Side-chain replacements in an antibody Fv against a DUF2383 domain-containing protein

The starting design was an antibody Fv that sat across several helices of a DUF2383 domain-containing protein from Pseudomonadota, with an adjoining target loop held between its heavy and light chains.

Target: MPEHNASADEEVLSDLAHKLVDQVALYGVAKDRARDPRVVDAIQRAKLARAELLQEISGKIWMQDMTAIDQGTKLGSAHKAFQRLRDMSDANDDAVIDEVERGEDYLRERVANAGHDVRLSAHTRNYLQTVVSRIERTLDEVRDLRKSL

Starting design: VH: EVQLQESGPSLVKPSQTLSLTCSVTGDSKSILALSWIRKFPGNKLEYMGYIFLNGFTNYHPSLKSRISITRDTSKNQYYLQLNSVTTEDTATYYCARKGLDYWGQGTSVTVSS VL: DIVLTQSPATLSVTPGDSVSLSCRASQSIEDRLHWYQQKSHESPRLLIKYASELFSGIPSRFSGSGSGTDFTLSINSVETEDFGMYFCQQSFDPPVTFGGGTKLEIK

Modelled complex:
Amino acid sequence: MPEHNASADEEVLSDLAHKLVDQVALYGVAKDRARDPRVVDAIQRAKLARAELLQEISGKIWMQDMTAIDQGTKLGSAHKAFQRLRDMSDANDDAVIDEVERGEDYLRERVANAGHDVRLSAHTRNYLQTVVSRIERTLDEVRDLRKSL
Amino acid sequence: EVQLQESGPSLVKPSQTLSLTCSVTGDSKSILALSWIRKFPGNKLEYMGYIFLNGFTNYHPSLKSRISITRDTSKNQYYLQLNSVTTEDTATYYCARKGLDYWGQGTSVTVSS
Amino acid sequence: DIVLTQSPATLSVTPGDSVSLSCRASQSIEDRLHWYQQKSHESPRLLIKYASELFSGIPSRFSGSGSGTDFTLSINSVETEDFGMYFCQQSFDPPVTFGGGTKLEIK
């Protein structure tokens, strides 16, 4: 009868939480490599939005027995993005925007794909849909910013 | 296989700050968030709050003005600080993994002049 | 805040009896209800997670049922080591709250 379980909900939310920790840290580094005040401000807003999302998710995770291993995505990959930003000798607004867009797009794809897991409760699936929408709003902002530079 | 142990004073005077330590041994990487809970005389349990792996905290609203939960990742230790205690803070204090599946053994704290 | 109301406050039984303990939530918490046992001078012990999932190492005489607002912990054939306090706890919405407890005692 019931086919969803709390373990699946918590696996997905815990995986997302770990990715958001990396994302917030990455955006801190990215902000330090930006020069244009509009770019700095956009990155700061994105960073705060992901920190807020992380705090929200922390309240939804109850059990911490993660049996699913984060499979060390290619992007886990935040390590590679950190490397690219840290290897910059000078501020580079275009490269910084690229990293933010790449990070947000990756996160969106992961959350959207996770939302198709039939084991999830309806509550968690609906929540993930709202997360996708919030990430898409950030992507729109970043893409609009790029056009104005 | 994670093991939790509370430590700190057993007696604190009113208006002082209660400070407790939770030491983690074993599988410390399994802790996504660490909680503090207390049990009052009369068997009433109160969830005091937690600290999440990124340092974010969430506190019981009645304690928000006086509580601080912190951690030292290099020592695998978590700390509870409760300011301006009164006799109503007399309780057994526990740390536990947020899912409350692994608890420390508890430490009894009396607030008395 | 979500209030959890446990009943009865005290339940006196003879070993071998089967019993049910009630926990009622002030609003729907889906299956986010957990049950704990606490014996004198011990830490609480998780028995049932998510309303009905038996925690590892807990004897099968314990079972949980319910969803939404009404939850039951059942003990089939109470043993002498089962006497003590039983608490429910919700993890649906902050702040995390506990019920007031049911004392299971020997008749």

Numbering ran sequentially along each chain, not by an antibody scheme. Target Trp62 lay among heavy-chain Tyr47, Lys98, Gly99 and Leu100 and light-chain His34, Gln89, Ser91 and Val96. CDR-H2 rested on the target helices at Val21, Leu54, Gln55 and Ser58, CDR-H1 hydrogen-bonded to target Gln64, and light-chain Tyr50 reached target Ala6, Glu10 and Met63. Every structure and outcome here was a computed prediction, not a measurement.

1. Heavy-chain G99F was predicted to weaken binding relative to the starting design, the initial baseline. Gly99 had hydrogen-bonded to target Trp62 through its backbone. The mutant could not be placed reliably on the target, so its contacts offered no explanation. Glycine stayed.

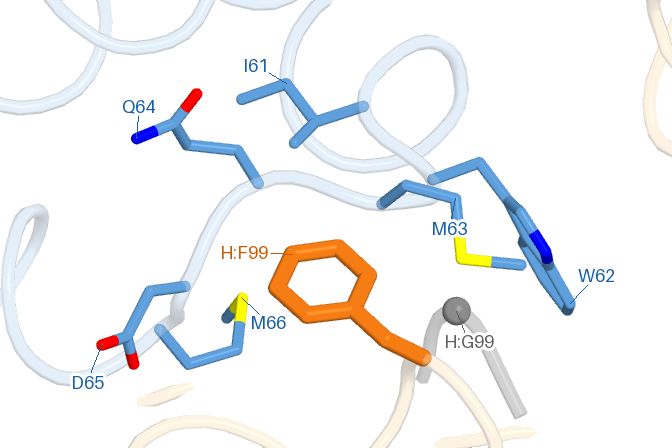
Heavy-chain G99F beside target Ile61 through Met66, with the old side chain gray, the new one orange and target residues blue. Dashes in these pictures mark polar contacts in a single prediction; the discussion ignores those that don't recur across predictions.

2. Carrying heavy-chain L53F, the binder formed a stronger predicted interaction than the baseline. Leucine at this CDR-H2 position had touched only target Val21, whereas phenylalanine also reached His18. The broader ring probably covered more of that helix face. The mutant became the baseline.

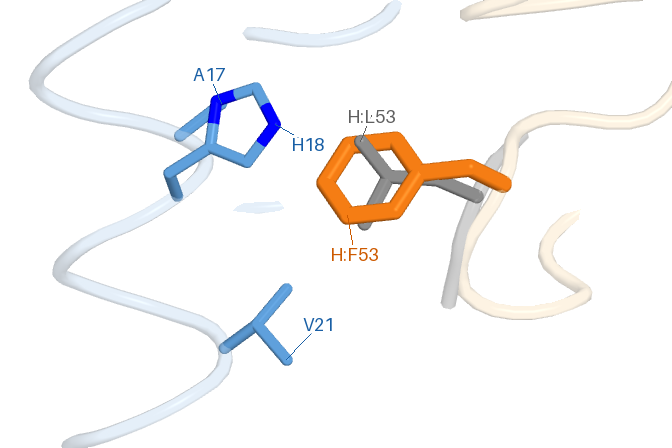
Heavy-chain L53F with target Ala17, His18 and Val21.

3. Introduced together, heavy-chain F52I + light-chain Y50Q lowered the predicted affinity. Phe52 had lain against target Ala17, Ser58 and Ile61, and isoleucine kept only Ser58. In CDR-L2, glutamine still touched target Ala6 but lost the Met63 contact and the hydrogen bond to Glu10. Either missing ring could have been responsible, and neither replacement was kept.

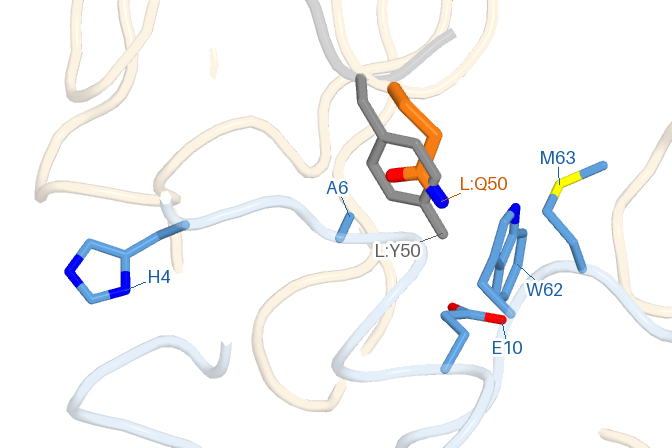
Light-chain Y50Q with target Ala6, Glu10 and Met63.

4. Heavy-chain Y50R appeared to impair modelled binding. In the baseline, this CDR-H2 tyrosine hydrogen-bonded to the side chain of target Ser58 and the backbone of Ser58 and Gly59. Arginine kept only the Gly59 bond, the Fv shifted, and heavy-chain Phe53 left target Val21. A flexible, charged donor seemed a poor substitute for a hydroxyl on a rigid ring. Tyrosine was retained.

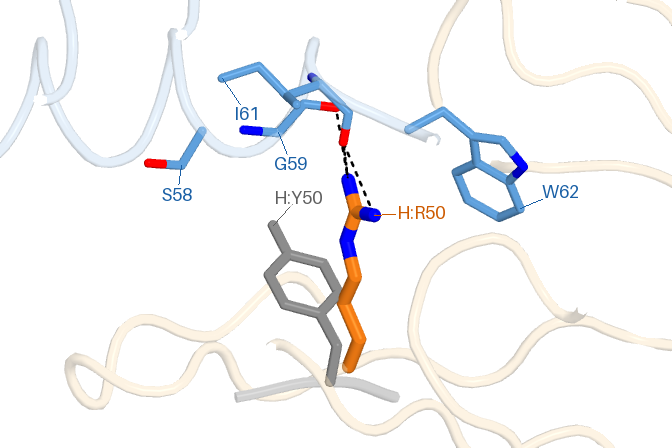
Heavy-chain Y50R with target Ser58, Gly59, Ile61 and Trp62.

5. For light-chain V96Y, the prediction was improved binding. Tyrosine preserved this CDR-L3 position's contact with target Trp62 and added a hydrogen bond to the Gly59 backbone. Nearby, light-chain Phe92 met target His123 and light-chain Pro94 met target Gly59. The longer, polar-tipped side chain plausibly anchored the loop in a way valine could not. This became the baseline.

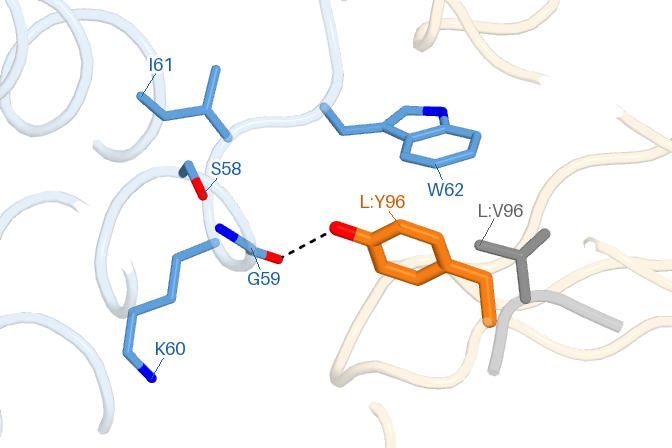
Light-chain V96Y with target Ser58 through Trp62.

6. With heavy-chain Y50N, the computed interaction was far weaker than that of the baseline. Tyrosine had leaned on target Ser58 and hydrogen-bonded to it and to Gly59. Asparagine, although polar, was probably too short and made no lasting contact. Heavy-chain Phe52 and Phe53 also lost target Ala17 and His18, respectively. The mutant was dropped.

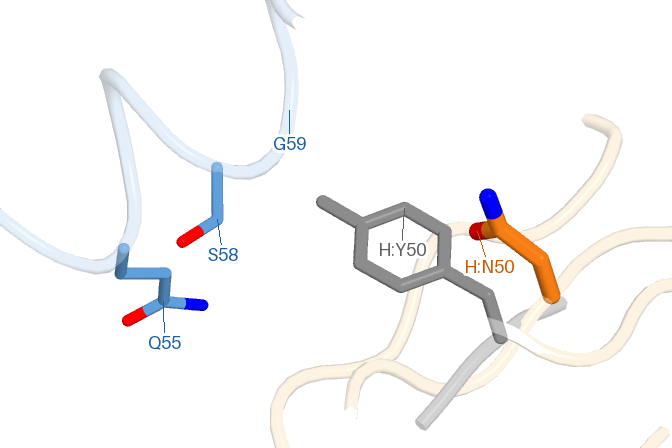
Heavy-chain Y50N with target Gln55, Ser58 and Gly59.

7. Introduced into CDR-H1, heavy-chain A33T left the predicted affinity about the same. Neither alanine nor threonine held a consistent contact with the target in this background, which may explain why the added hydroxyl and methyl mattered little. The baseline kept alanine.

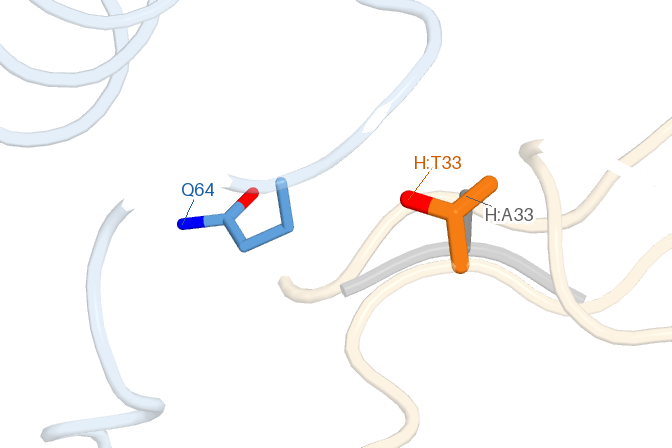
Heavy-chain A33T with target Gln64.

8. Heavy-chain N54S + F56I appeared to improve modelled binding. Asn54 had rested on target Val21, while serine only grazed Val21 and Leu54. Ile56 kept the phenylalanine's contacts with target Leu54 and Gln55 but gave up Ala51. The contacts did not explain the gain, although smaller side chains may have let CDR-H2 settle more easily. Both replacements entered the baseline, their separate effects unknown.

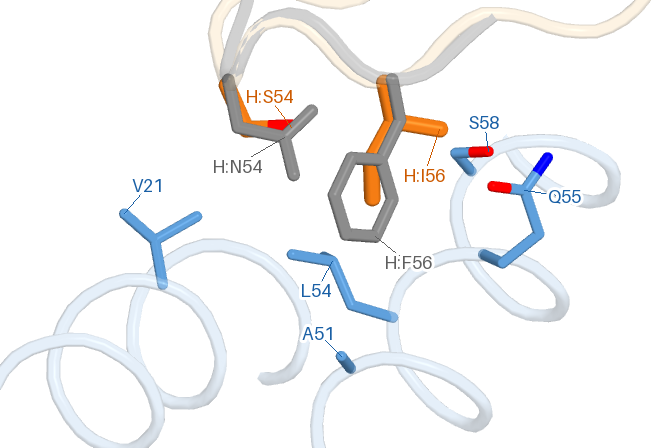
Heavy-chain N54S + F56I with target Val21, Ala51, Leu54 and Gln55.

9. Heavy-chain A33T, tried on the new baseline, left the binding prediction essentially unchanged. Alanine had brushed target Gln64, and threonine hydrogen-bonded to it through the backbone, but heavy-chain Leu32 lost its own contact with that residue. The small changes may have cancelled, and the mutant was not adopted.

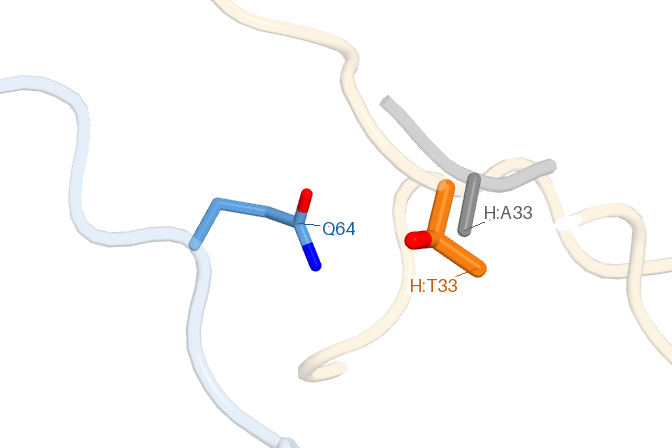
Heavy-chain A33T beside target Gln64.

10. Carrying light-chain Y96L, the binder formed a far weaker predicted interaction. Leucine still touched target Trp62 but could not hydrogen-bond to Gly59, and the contacts gained by light-chain Phe92 and Pro94 in mutant 5 disappeared. Together with the valine result, this suggested that aliphatic packing supplied only part of what the site could use. Tyrosine stayed.

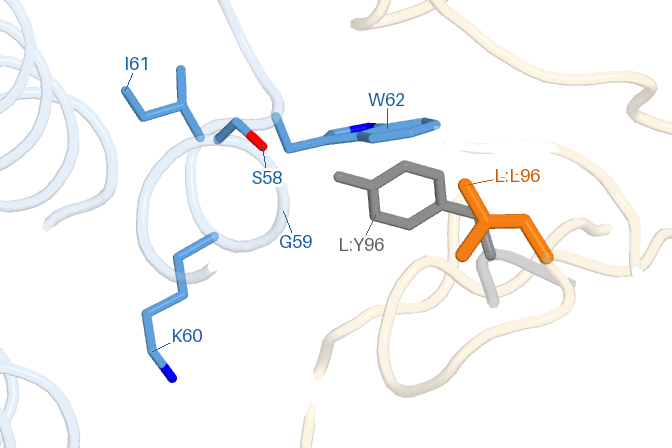
Light-chain Y96L with target Ser58 through Trp62.

11. Introduced together, heavy-chain A33T + L34W raised the predicted affinity. Thr33 only skimmed target Met66, and neither leucine nor tryptophan at position 34 engaged the target steadily. Their CDR-H1 neighbours changed instead: heavy-chain Ile31 met target Asp65, and heavy-chain Leu32 traded target Gln64 for Ala68 and a backbone-to-backbone hydrogen bond with Met66. Since A33T alone had been neutral, Trp34 probably reshaped the loop from within, possibly helped by Thr33. Both were carried forward.

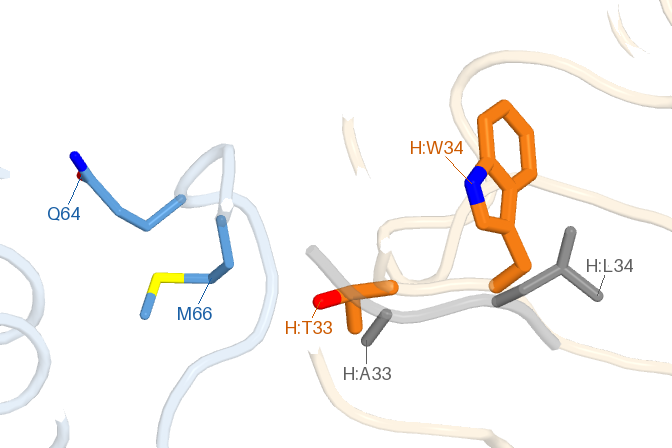
Heavy-chain A33T + L34W with target Gln64 and Met66.

12. Heavy-chain K29Q + light-chain S91M appeared to impair computed binding. Neutral glutamine lost the salt bridge from Lys29 in CDR-H1 to target Asp65. Met91 touched target Trp62 as serine had, but heavy-chain Lys98 lost its packing there and light-chain Pro94 left target Gly59. The lost charge, crowding around the tryptophan, or both could have accounted for the decline. The baseline stood.

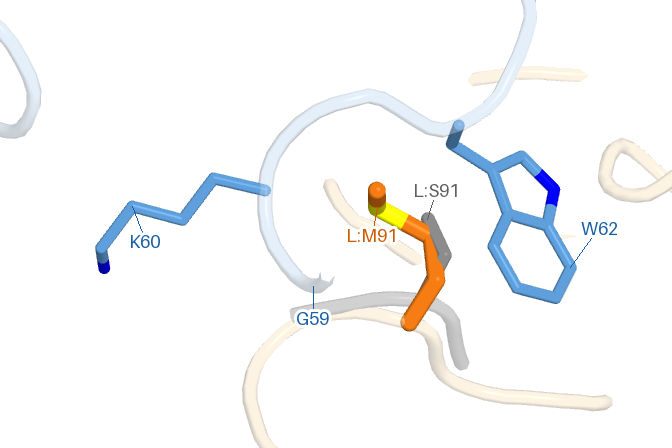
Light-chain S91M with target Gly59, Lys60 and Trp62.

13. For heavy-chain I31F + F52H, the prediction was weakened binding. Phe31 did not maintain the isoleucine's contact with target Asp65. Phe52 had spanned target Ala17, Ser58, Ile61 and Met66, a largely nonpolar patch, and the smaller, more polar histidine retained only Ser58. The backbone bond from heavy-chain Leu32 to target Met66 also went. Either replacement could have contributed, and both were discarded.

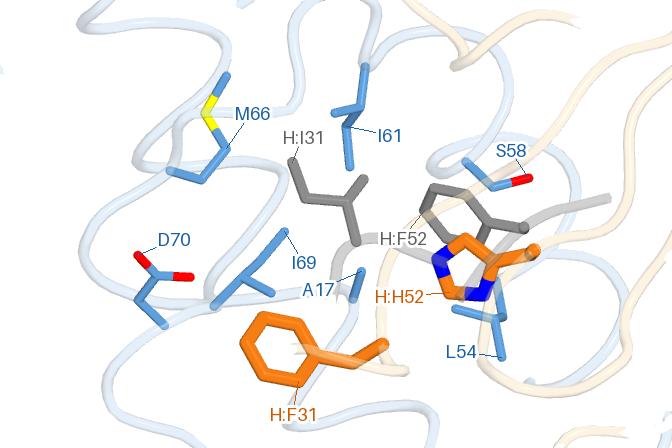
Heavy-chain I31F + F52H with target Ala17, Ser58, Ile61 and Met66.

14. With heavy-chain G99Y + light-chain Y50A, the modelled interaction roughly matched the baseline. In CDR-H3, Tyr99 gave up the glycine's backbone bond to target Trp62, but lay along Ile61 through Gln64 and made a backbone bond to Gln64. Ala50 lost target Ala6, Glu10 and Met63, the Fv shifted, and CDR-H1 shed the contacts gained in mutant 11. New packing may have offset these losses, so a ring at heavy-chain position 99 seemed tolerable in this setting. The pair was not kept.

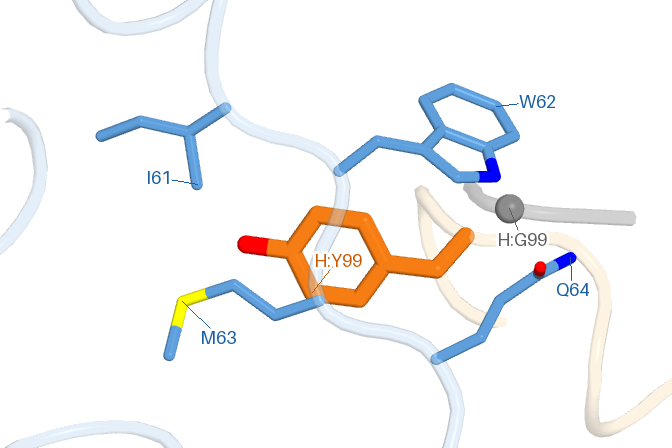
Heavy-chain G99Y with target Ile61, Trp62, Met63 and Gln64.

15. Introduced into CDR-L1, light-chain E30Y + R32L roughly conserved the predicted affinity. Tyr30 stayed against target His123 without the glutamate's hydrogen bond to its backbone. Leu32 lost the arginine's salt bridge to target Asp9 and hydrogen bond to His4, while light-chain Tyr50 picked up target His4. These polar links may have been worth little because water competed for them. The baseline was unchanged.

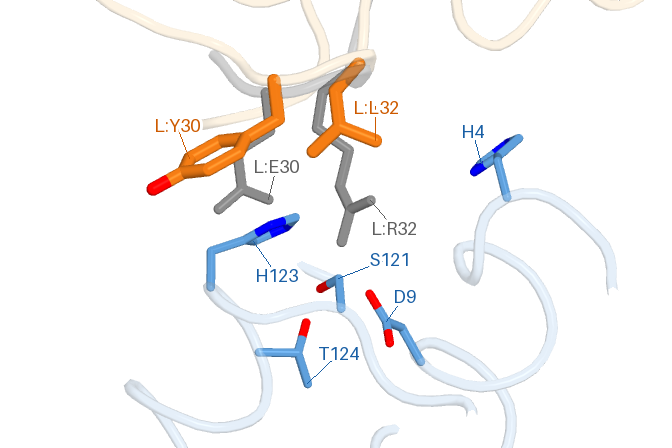
Light-chain E30Y + R32L with target His4, Asp9 and His123.

16. Heavy-chain F52I, on its own, appeared to impair modelled binding. Isoleucine kept target Ser58 and Met66 and gained Leu54, but lost Ala17 and Ile61. CDR-H1 also lost packing on target Asp65 and its backbone bond to Met66. In line with mutants 3 and 13, the site seemed to need the reach of a phenyl ring as well as hydrophobicity. Phenylalanine stayed.

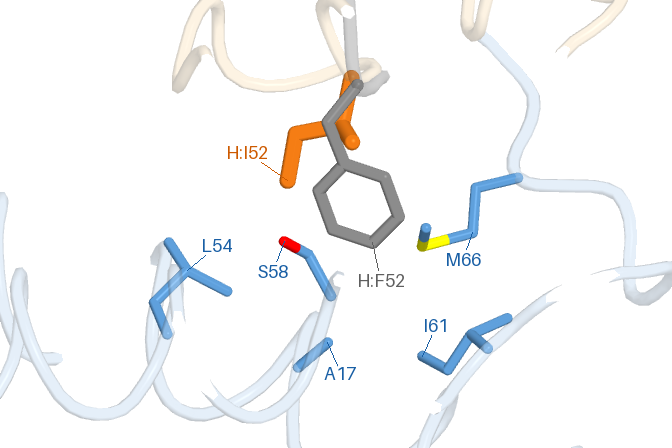
Heavy-chain F52I with target Ala17, Leu54, Ser58, Ile61 and Met66.

17. Light-chain Y50P + Y96F was predicted to weaken binding. Proline kept none of the tyrosine's contacts with target Ala6, Glu10 and Met63. Phe96 still lay against target Gly59 and Trp62 but lacked the hydroxyl to bond with Gly59, and light-chain His34 lost its hydrogen bond to target Trp62. The cost could not be divided between the replacements, and neither was kept.

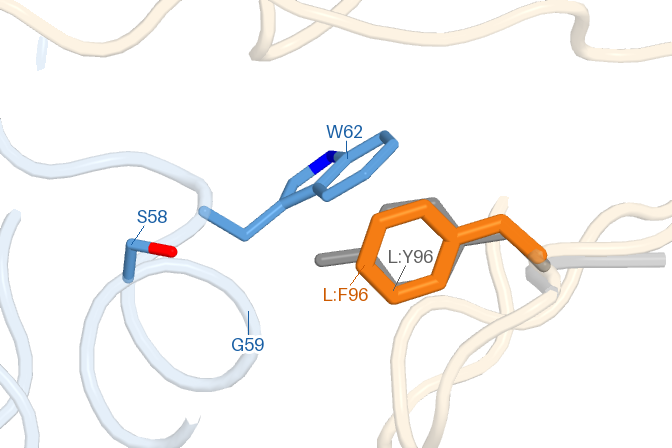
Light-chain Y96F with target Ser58, Gly59 and Trp62.

The best design was mutant 11, predicted to bind far better than the start, with a confidently modelled interface. It carried heavy-chain A33T + L34W + L53F + N54S + F56I and light-chain V96Y.

Final design: VH: EVQLQESGPSLVKPSQTLSLTCSVTGDSKSILTWSWIRKFPGNKLEYMGYIFFSGITNYHPSLKSRISITRDTSKNQYYLQLNSVTTEDTATYYCARKGLDYWGQGTSVTVSS VL: DIVLTQSPATLSVTPGDSVSLSCRASQSIEDRLHWYQQKSHESPRLLIKYASELFSGIPSRFSGSGSGTDFTLSINSVETEDFGMYFCQQSFDPPYTFGGGTKLEIK

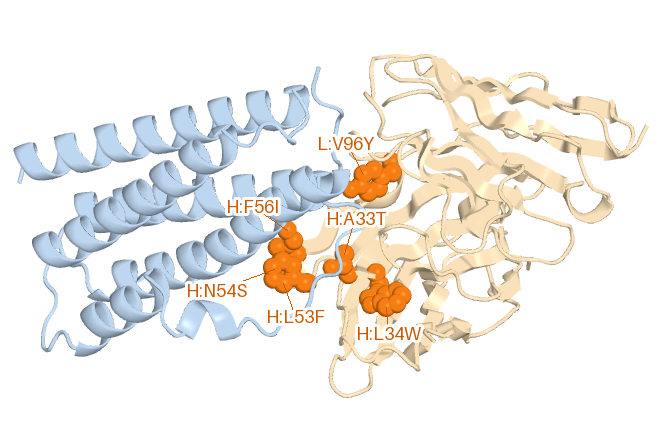
The final complex, with the target pale blue, the binder pale orange and side chains that differ from the start as orange spheres.

The predictions favored a binder that enclosed target Trp62 between its chains and hydrogen-bonded to the adjacent helix end at Ser58 and Gly59. Tyrosines at heavy-chain 50 and light-chain 96 did this best among the residues tried, each combining a ring for packing with a hydroxyl. Phenylalanines suited heavy-chain 52 and 53, over the patch around target Ala17, Val21, Ile61 and Met66, while the smaller pair of serine and isoleucine suited heavy-chain 54 and 56.

On the less certain evidence of paired replacements, the predictions also favored heavy-chain Trp34 with Thr33 supporting CDR-H1, heavy-chain Lys29 and Ile31 facing target Asp65, a small residue at light-chain 91 and tyrosine at light-chain 50. The charges at light-chain 30 and 32 seemed dispensable together. The changes most to be avoided were asparagine at heavy-chain 50 and leucine at light-chain 96, followed by arginine at heavy-chain 50, isoleucine at heavy-chain 52 and phenylalanine introduced alone at heavy-chain 99.